Shaping a minibinder for a helical, hydrophobic site

A long stretch of nonpolar side chains, edged by acidic ones, poses a problem of both shape and charge: a binder must shield the oily surface from water without crowding it or burying a charge unpaired. Here that surface belongs to a methyl-accepting transducer domain-containing protein from Halorientalis pallida.

Target sequence, possibly a single domain of the protein: MSDTAQELSTVSATVEEISSSVTQIANQTETVTETGCEAERNSSDTQSALDEINHQAQEAVSAVESLDQITDEVADIVELIGGIAEETNILALNAGTEAARAENTSEGFGVAAGEVKQLAEETRVATADVENLIGEVQHEVDTTRQEIMGVQQRVSDGSQTVGKAIRQLENIVDDVIEVNTAIQKVDRAAYE

Starting design, a three-helix minibinder of 87 residues: MTIIENLELLLELLKAALKFLKEFGNKDLFKPVFRLYRKSKRLLEVFKKFNEGDDDDDGDDFIDEFEDFGDDDFDDEDVDEFFEEFE

Predicted complex (target, then binder):
């Protein structure tokens, strides 16, 4: 067998190996493209979920601000109750003292004045308990506001990361298309 | 400002506080404040009677009612009646 005939047989075997490799790479390229498109779809869905979370966080901020205002208004009311209770206590003491001096008032009036004084004292105690509740609510409002701000920051960071992932996936798909083009050139060159 | 005027102001403010306490659902604070509201309302009626010049011997019945103020209990029906009175 001449050296030329053996060289042709070696070239033919190499061409068959190249053709098999091209087919394998083309199949791998198709799989990468399909996976990339699925990853882009999943990333787009993630972006939509992050937008919804941000919208819900904005609604939560509005609710917290409304609760903060209502709590401040109740704090003002409780302060007024305390002031009225103190004034009422003084008025009841004076009324009871005048009833004892005048001797022309009924016994029931003096007892009623004493009961008003006791009511005022009990109201002051209850007012202090409500003030403690208000303080606890104000603390929870502040804590909740901080938590919502944290959520908004995490949504912002996540949206940026997803956007970068989408751009990277687009570049990968573009690179795979170029590989497919190059492989088709290799296939043609081997035919000739 | 008279005792009657202060009791009327106290009643209005206690109504507002009770609405707040109901919204937050704190029953441990609602009950004592509601009892104070009921006591205030009873005392207001008593002092209005004295202001109208009705000084007869009702004082004995009056004293008996005051001895029971601290022991008065109320149930959910009494609370419902309170809020129905608003609207």
């Amino acid at each position: 067998m001449s050296d030329t005939a053996q060289e042709l047989s070696t070239v033919s075997a190499t061409v068959e190996e190249i053709s098999s490799s091209v087919t394998q790479i083309a199949n791998q390229t198709e799989t990468v493209t399909e996976t990339g498109c699925e990853a882009e779809r999943n990333s787009s869905d993630t972006q939509s979920a992050l937008d919804e979370i941000n919208h819900q966080a904005q609604e939560a901020v509005s609710a917290v601000e409304s609760l903060d205002q209502i709590t401040d208004e109740v704090a003002d009311i409780v302060e007024l109750i305390g002031g009225i209770a103190e004034e009422t206590n003084i008025l009841a003491l004076n009324a009871g003292t005048e009833a004892a001096r005048a001797e022309n008032t009924s016994e029931g009036f003096g007892v009623a004045a004493g009961e008003v004084k006791q009511l005022a004292e009990e109201t002051r105690v209850a007012t202090a308990d409500v003030e403690n509740l208000i303080g606890e609510v104000q603390h929870e409002v502040d804590t909740t506001r901080q938590e919502i701000m944290g959520v908004q920051q995490r949504v912002s960071d996540g949206s940026q990361t997803v956007g970068k992932a989408i751009r990277q996936l687009e570049n990968i798909v573009d690179d795979v298309i170029e590989v497919n083009t190059a492989i088709q050139k290799v296939d043609r060159a081997a035919y000739e | 400002m008279t005792i009657i005027e202060n009791l009327e102001l106290l009643l209005e403010l206690l109504k507002a506080a009770l609405k707040f306490l109901k919204e937050f659902g704190n029953k441990d604070l609602f009950k004592p404040v509601f009892r104070l509201y009921r006591k205030s309302k009873r005392l207001l009626e008593v002092f209005k009677k004295f202001n109208e010049g009705d000084d007869d011997d009702d004082g004995d019945d009056f004293i008996d009612e005051f001895e029971d103020f601290g022991d008065d209990d109320f149930d959910d029906e009494d609370v419902d009646e309170f809020f129905e009175e608003f609207e």

All structures and all shifts in binding come from computation, and none has been checked by experiment. Each trial makes substitutions in the working design, the best binder up to that point.

1. What happens with T2I+I3H+L7I+L43F? Beforehand, the binder's Thr2 grazes target Leu91, Ile3 rests on it, Leu7 skims target Leu119, and Leu43 sits against target Glu115, Val116 and Leu119. The result is a large predicted loss, with no reliable placement of the binder. This trial alone cannot say which substitution is responsible.

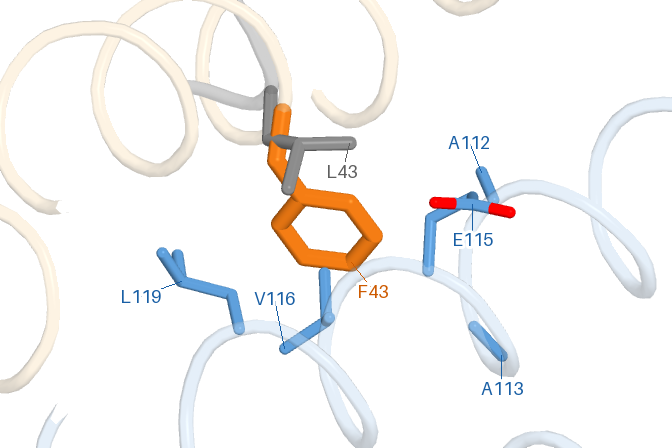
L43F, overlaid on the earlier pose near target Glu115, Val116 and Leu119, with the old side chain gray, the new one orange and target residues blue. These views use one predicted model apiece and draw its polar contacts as dashes; the text follows the consensus of the predictions, so the two can differ.

2. What does F47E do, where the binder's Phe47 lies against target Phe109, Ala112 and Val116? It is expected to reduce affinity sharply, and no convincing complex emerges. Glutamate probably costs twice, removing an aromatic surface and bringing a charge into a nonpolar patch.

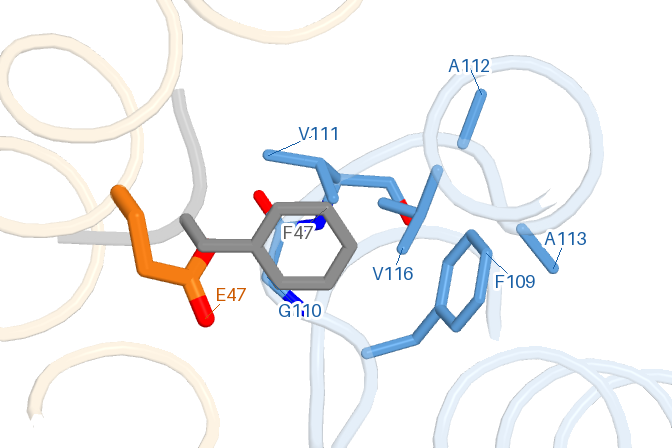
F47E beside target Phe109, Ala112 and Val116.

3. How does L7R fare, given that the binder's Leu7 only brushes target Leu119? The variant is expected to be a much weaker binder, and its position is uncertain. So faint a contact hardly explains this, though a long, charged side chain may be hard to accommodate near the hydrophobic interface.

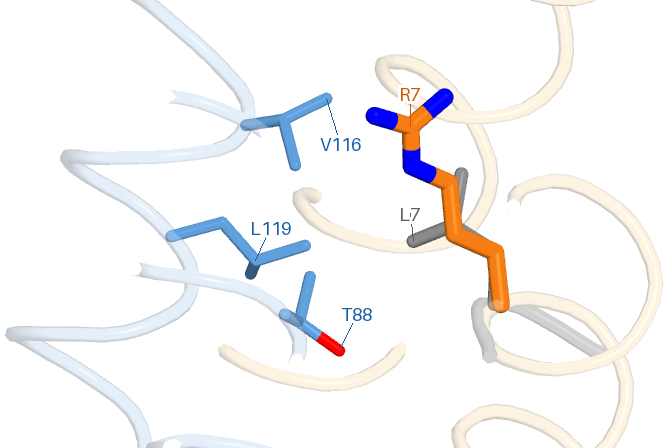
L7R, overlaid on the earlier pose, with target Thr88, Val116 and Leu119.

4. What about L43F alone, at the helix 2 leucine that meets target Glu115, Val116 and Leu119? A large loss is predicted, leaving no dependable pose. The rigid ring may not fit where leucine does. This substitution could account for the first trial's outcome, although that does not clear the others.

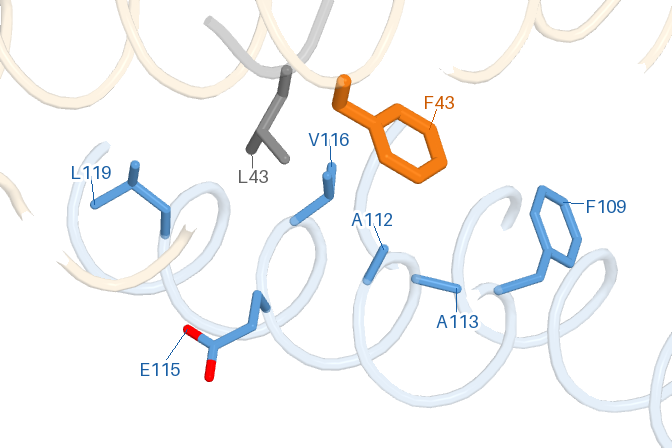
L43F among target Ala112, Glu115, Val116 and Leu119.

5. What follows from F20W, where the binder's Phe20 in helix 1 touches target Val74? It is expected to enhance affinity and enters the working design. Trp20 keeps that contact and also reaches target Thr71, Leu133, Ile134 and Val137. The larger indole seems to bridge two target helices, covering nonpolar surface that phenylalanine leaves open.

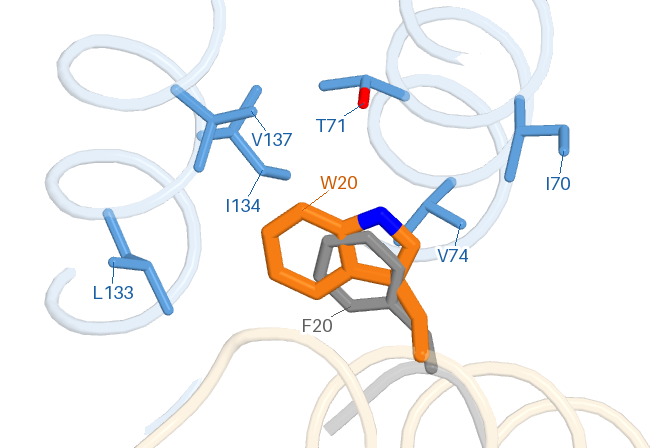
F20W with target Thr71, Val74, Leu133, Ile134 and Val137.

6. How does N6Y compare, when the binder's Asn6 leans on target Ile84 and hydrogen-bonds to target Thr88? The predicted loss is large, and the binder cannot be placed with confidence. Tyrosine can hydrogen-bond too, but its hydroxyl lies much farther from the backbone, so it likely forfeits the bond while adding bulk.

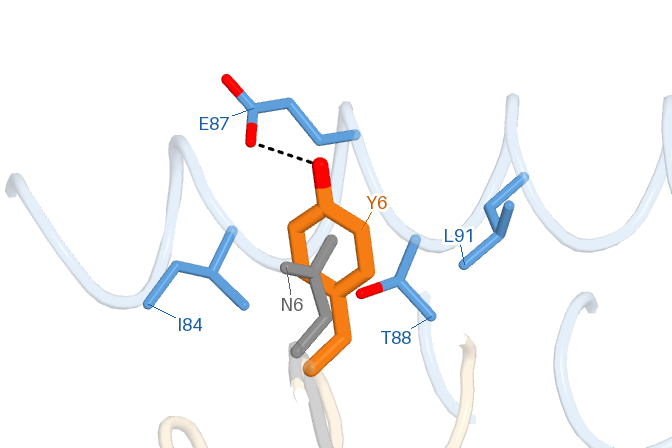
N6Y near target Ile84, Glu87, Thr88 and Leu91.

7. What comes of F66R, at the helix 3 ring covering target Gly108, Val111 and Ala112? Predicted affinity is about the same, so the working design keeps Phe66. Arg66 makes no lasting contact with the target, which suggests that the ring's packing contributes little.

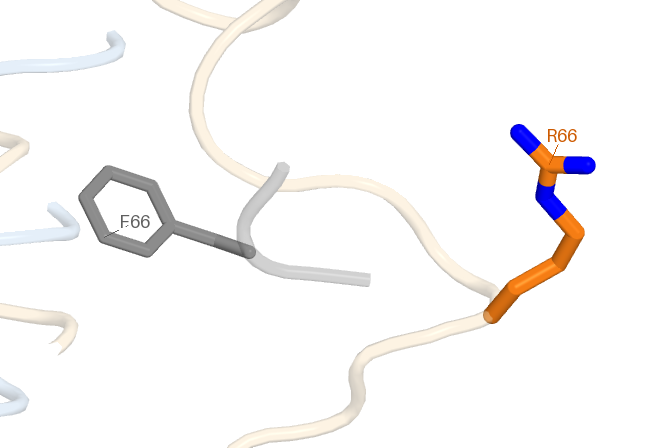
F66R, with the old binder overlaid on the new pose and no target residue close enough to draw.

8. What does I3H do by itself, with the binder's Ile3 now resting on target Leu91 and Ala92? A far weaker binder is expected, without a well-defined complex. The flat, polar imidazole is presumably a poor match for these aliphatic partners.

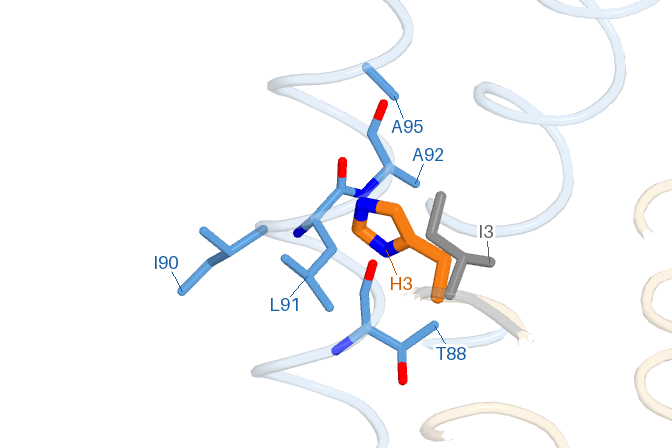
I3H, overlaid on the earlier pose, beside target Leu91, Ala92 and Ala95.

9. What is the effect of E8Q, where the binder's Glu8 has no persistent partner on the target? Essentially no change is predicted, and the substitution is not kept. Gln8 also stays clear of the target, so this charge probably matters little.

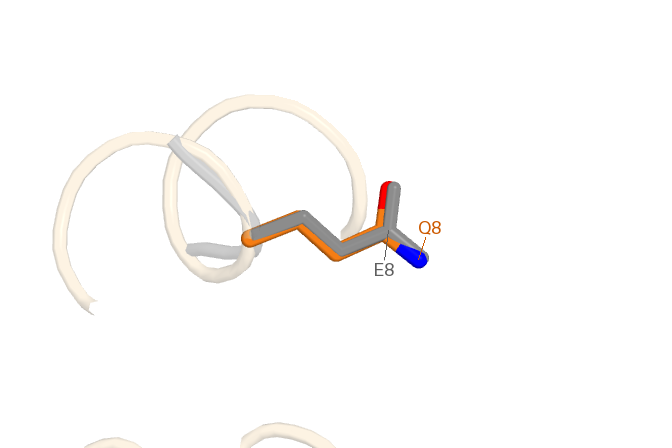
E8Q, with no target residue near enough to show.

10. How does I3V fare, at the same isoleucine that meets target Leu91 and Ala92? Affinity is expected to hold about level, and Ile3 stays. Valine retains both partners. Taken with the histidine result, this suggests that aliphatic character matters more here than exact length.

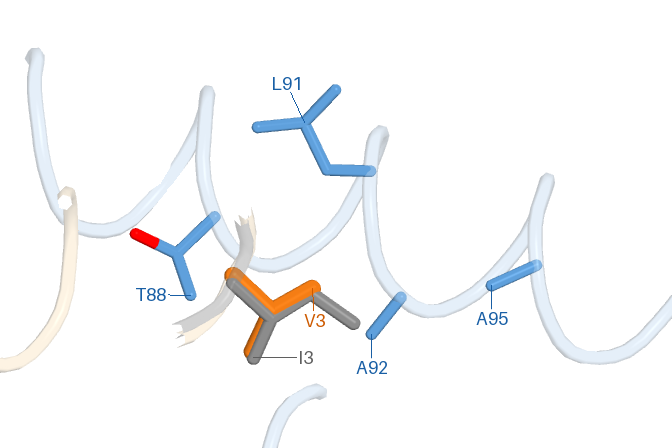
I3V next to target Leu91 and Ala92.

11. What happens with L7V, now that the binder's Leu7 lies against target Thr88? It is expected to reduce affinity greatly, and no trustworthy pose results. Valine is shorter and branches close to the backbone, which suits helices less well. Since arginine also fares poorly, the position may need both leucine's shape and its nonpolar character.

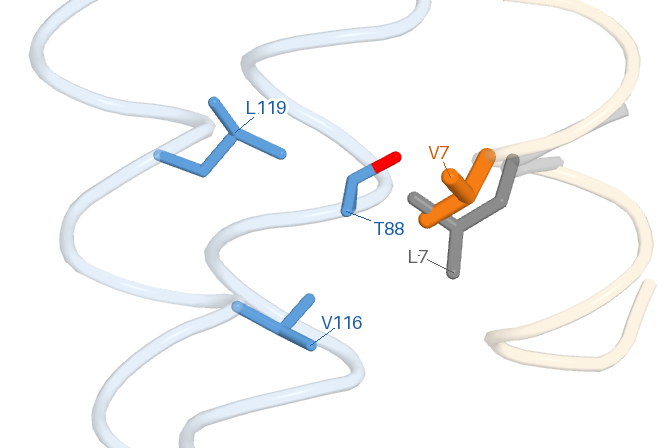
L7V with target Thr88, Val116 and Leu119.

12. What does L43P bring, in place of the leucine set against target Glu115, Val116 and Leu119? It brings a large predicted loss and leaves the binding arrangement unresolved. Proline lacks the backbone NH that a helix uses for hydrogen bonding, so it may distort helix 2 as well as give up leucine's packing.

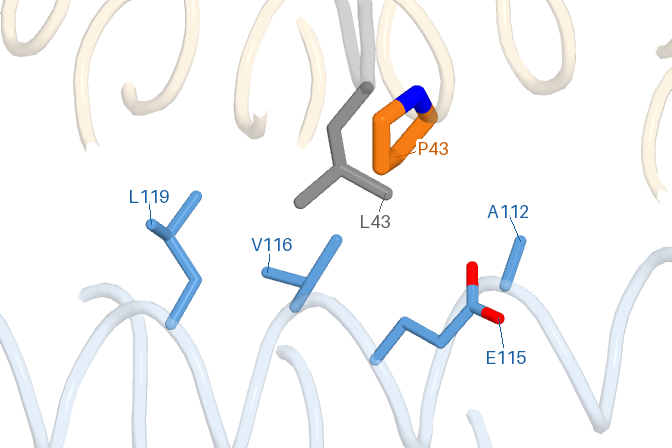
L43P facing target Glu115, Val116 and Leu119.

13. How does A17V turn out, where the binder's Ala17 scarcely reaches target Ile81? The variant is expected to be a stronger binder and becomes the working design. Val17 meets target Val130, plausibly filling a gap. Elsewhere, binder Ile3 picks up target Val116, while binder Leu14 and Ala16 lose target Ile81 and Ile77, respectively, so helix 1 may settle a little differently.

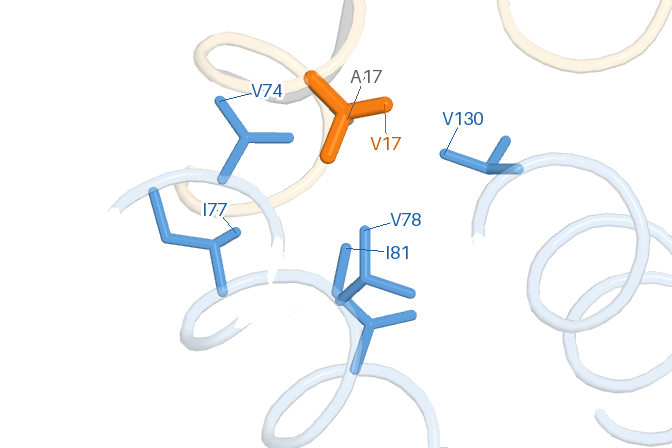
A17V among target Ile77, Ile81 and Val130.

14. What about L9M, at the binder leucine resting on target Ile84? Predicted binding hardly moves, and Leu9 remains. Methionine touches the same residue, so either nonpolar side chain appears to serve.

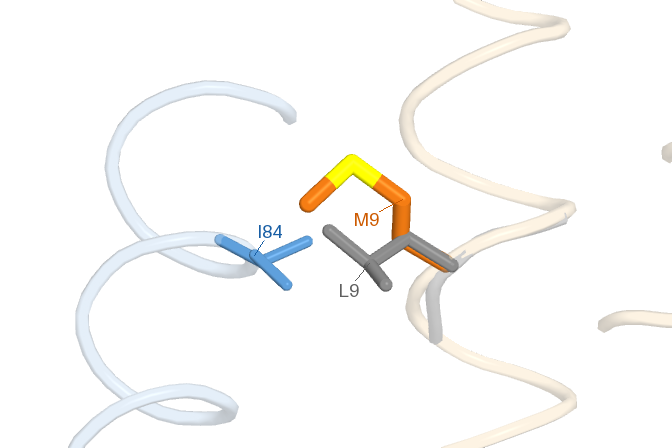
L9M beside target Ile84.

15. What results from F50Y+F66Y+F69Q+G70K? The binder's Phe50 lies on target Gly108 and Phe109, and Phe66 on target Val111, Ala112 and Glu115, while its Phe69 and Gly70 make no regular contact. The set gives a predicted gain and is carried forward. Tyr50 keeps its packing and hydrogen-bonds to the backbone of target Gly108 and Phe109. Tyr66 and Lys70 touch target Glu115, the lysine forming a salt bridge, and Gln69 stays unengaged. Binder Asp56 and Asp60 also reach target Ser106, and binder Ile63 meets target Val111. The new polar pairings may explain the gain, but no single substitution can be credited.

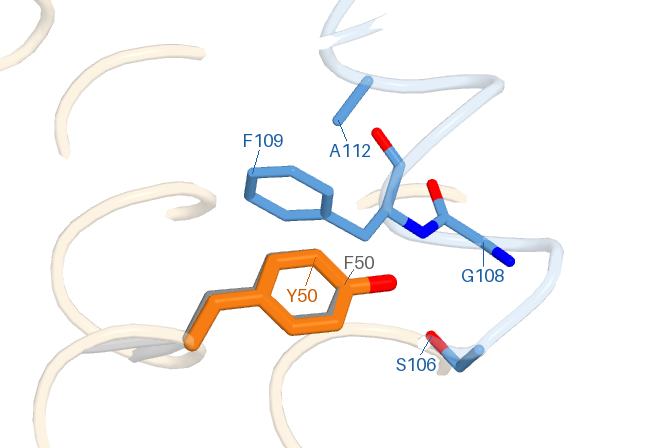
F50Y with target Ser106, Gly108, Phe109 and Ala112.

16. What does F24Q do, where the binder's Phe24 covers target Leu67 and Ile70? Little difference in affinity is expected, and the working design stands. Gln24 merely grazes target Leu67 and Val137, and binder Leu29 loses touch with target Val130. Packing at this end of helix 1 seems dispensable.

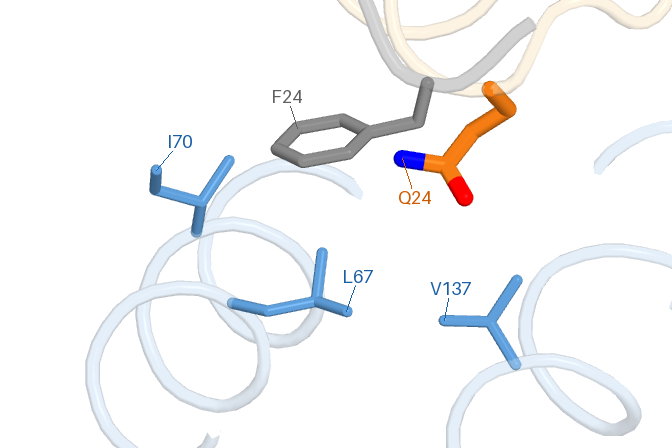
F24Q near target Leu67, Ile70 and Val137.

17. How does P32R fare, at a helix 2 proline with no settled contact on the target? The prediction is roughly unchanged, so Pro32 is retained. Arg32 forms a salt bridge with target Asp129, but the cost of drawing both charges away from water may cancel the benefit.

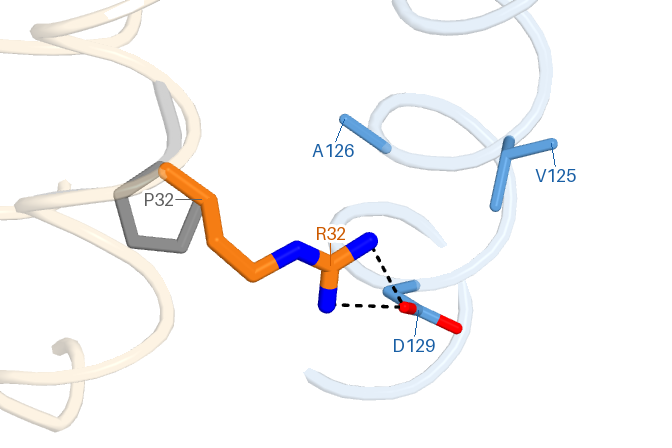
P32R beside target Val125, Ala126 and Asp129.

The best design overall comes from trial 15 and carries A17V+F20W+F50Y+F66Y+F69Q+G70K. It is expected to be a much stronger binder than the starting design, and its interface is modelled with confidence.

Final sequence: MTIIENLELLLELLKAVLKWLKEFGNKDLFKPVFRLYRKSKRLLEVFKKYNEGDDDDDGDDFIDEYEDQKDDDFDDEDVDEFFEEFE

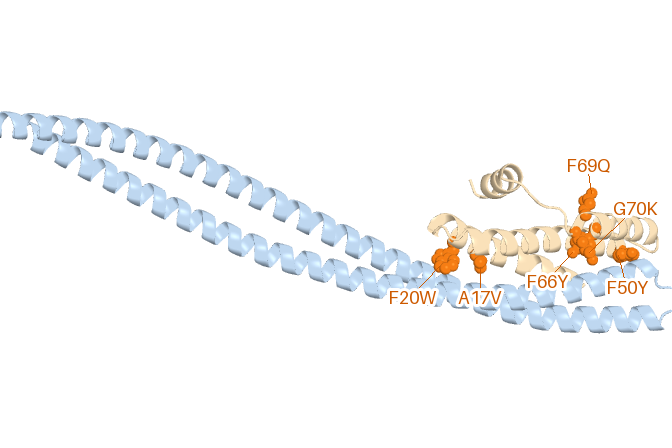
The whole final complex, with the target pale blue, the binder pale orange and side chains that differ from the start as orange spheres.

For this target, the predictions favor a closely fitted nonpolar face. On binder helix 1, that means isoleucine or valine at 3, leucine at 7, valine at 17 and tryptophan at 20, with Leu10 and Leu13 lying against target Ile81. On helix 2, it means leucine at 43 and phenylalanine at 47, around target Val116. Extra bulk is favored where there seems to be room, as at 17 and 20.

The predictions also favor polar groups with a matching partner: binder Asn6 with target Thr88 and, tested only within a set, binder Tyr50 with the target backbone and binder Lys70 with target Glu115. A new salt bridge need not help, as position 32 shows, and the single substitutions at binder positions 8, 9, 24 and 66 likewise make little predicted difference. The changes to avoid, by these predictions, are charge at 7 or 47, histidine at 3, aromatic rings at 6 or 43, valine at 7 and proline at 43.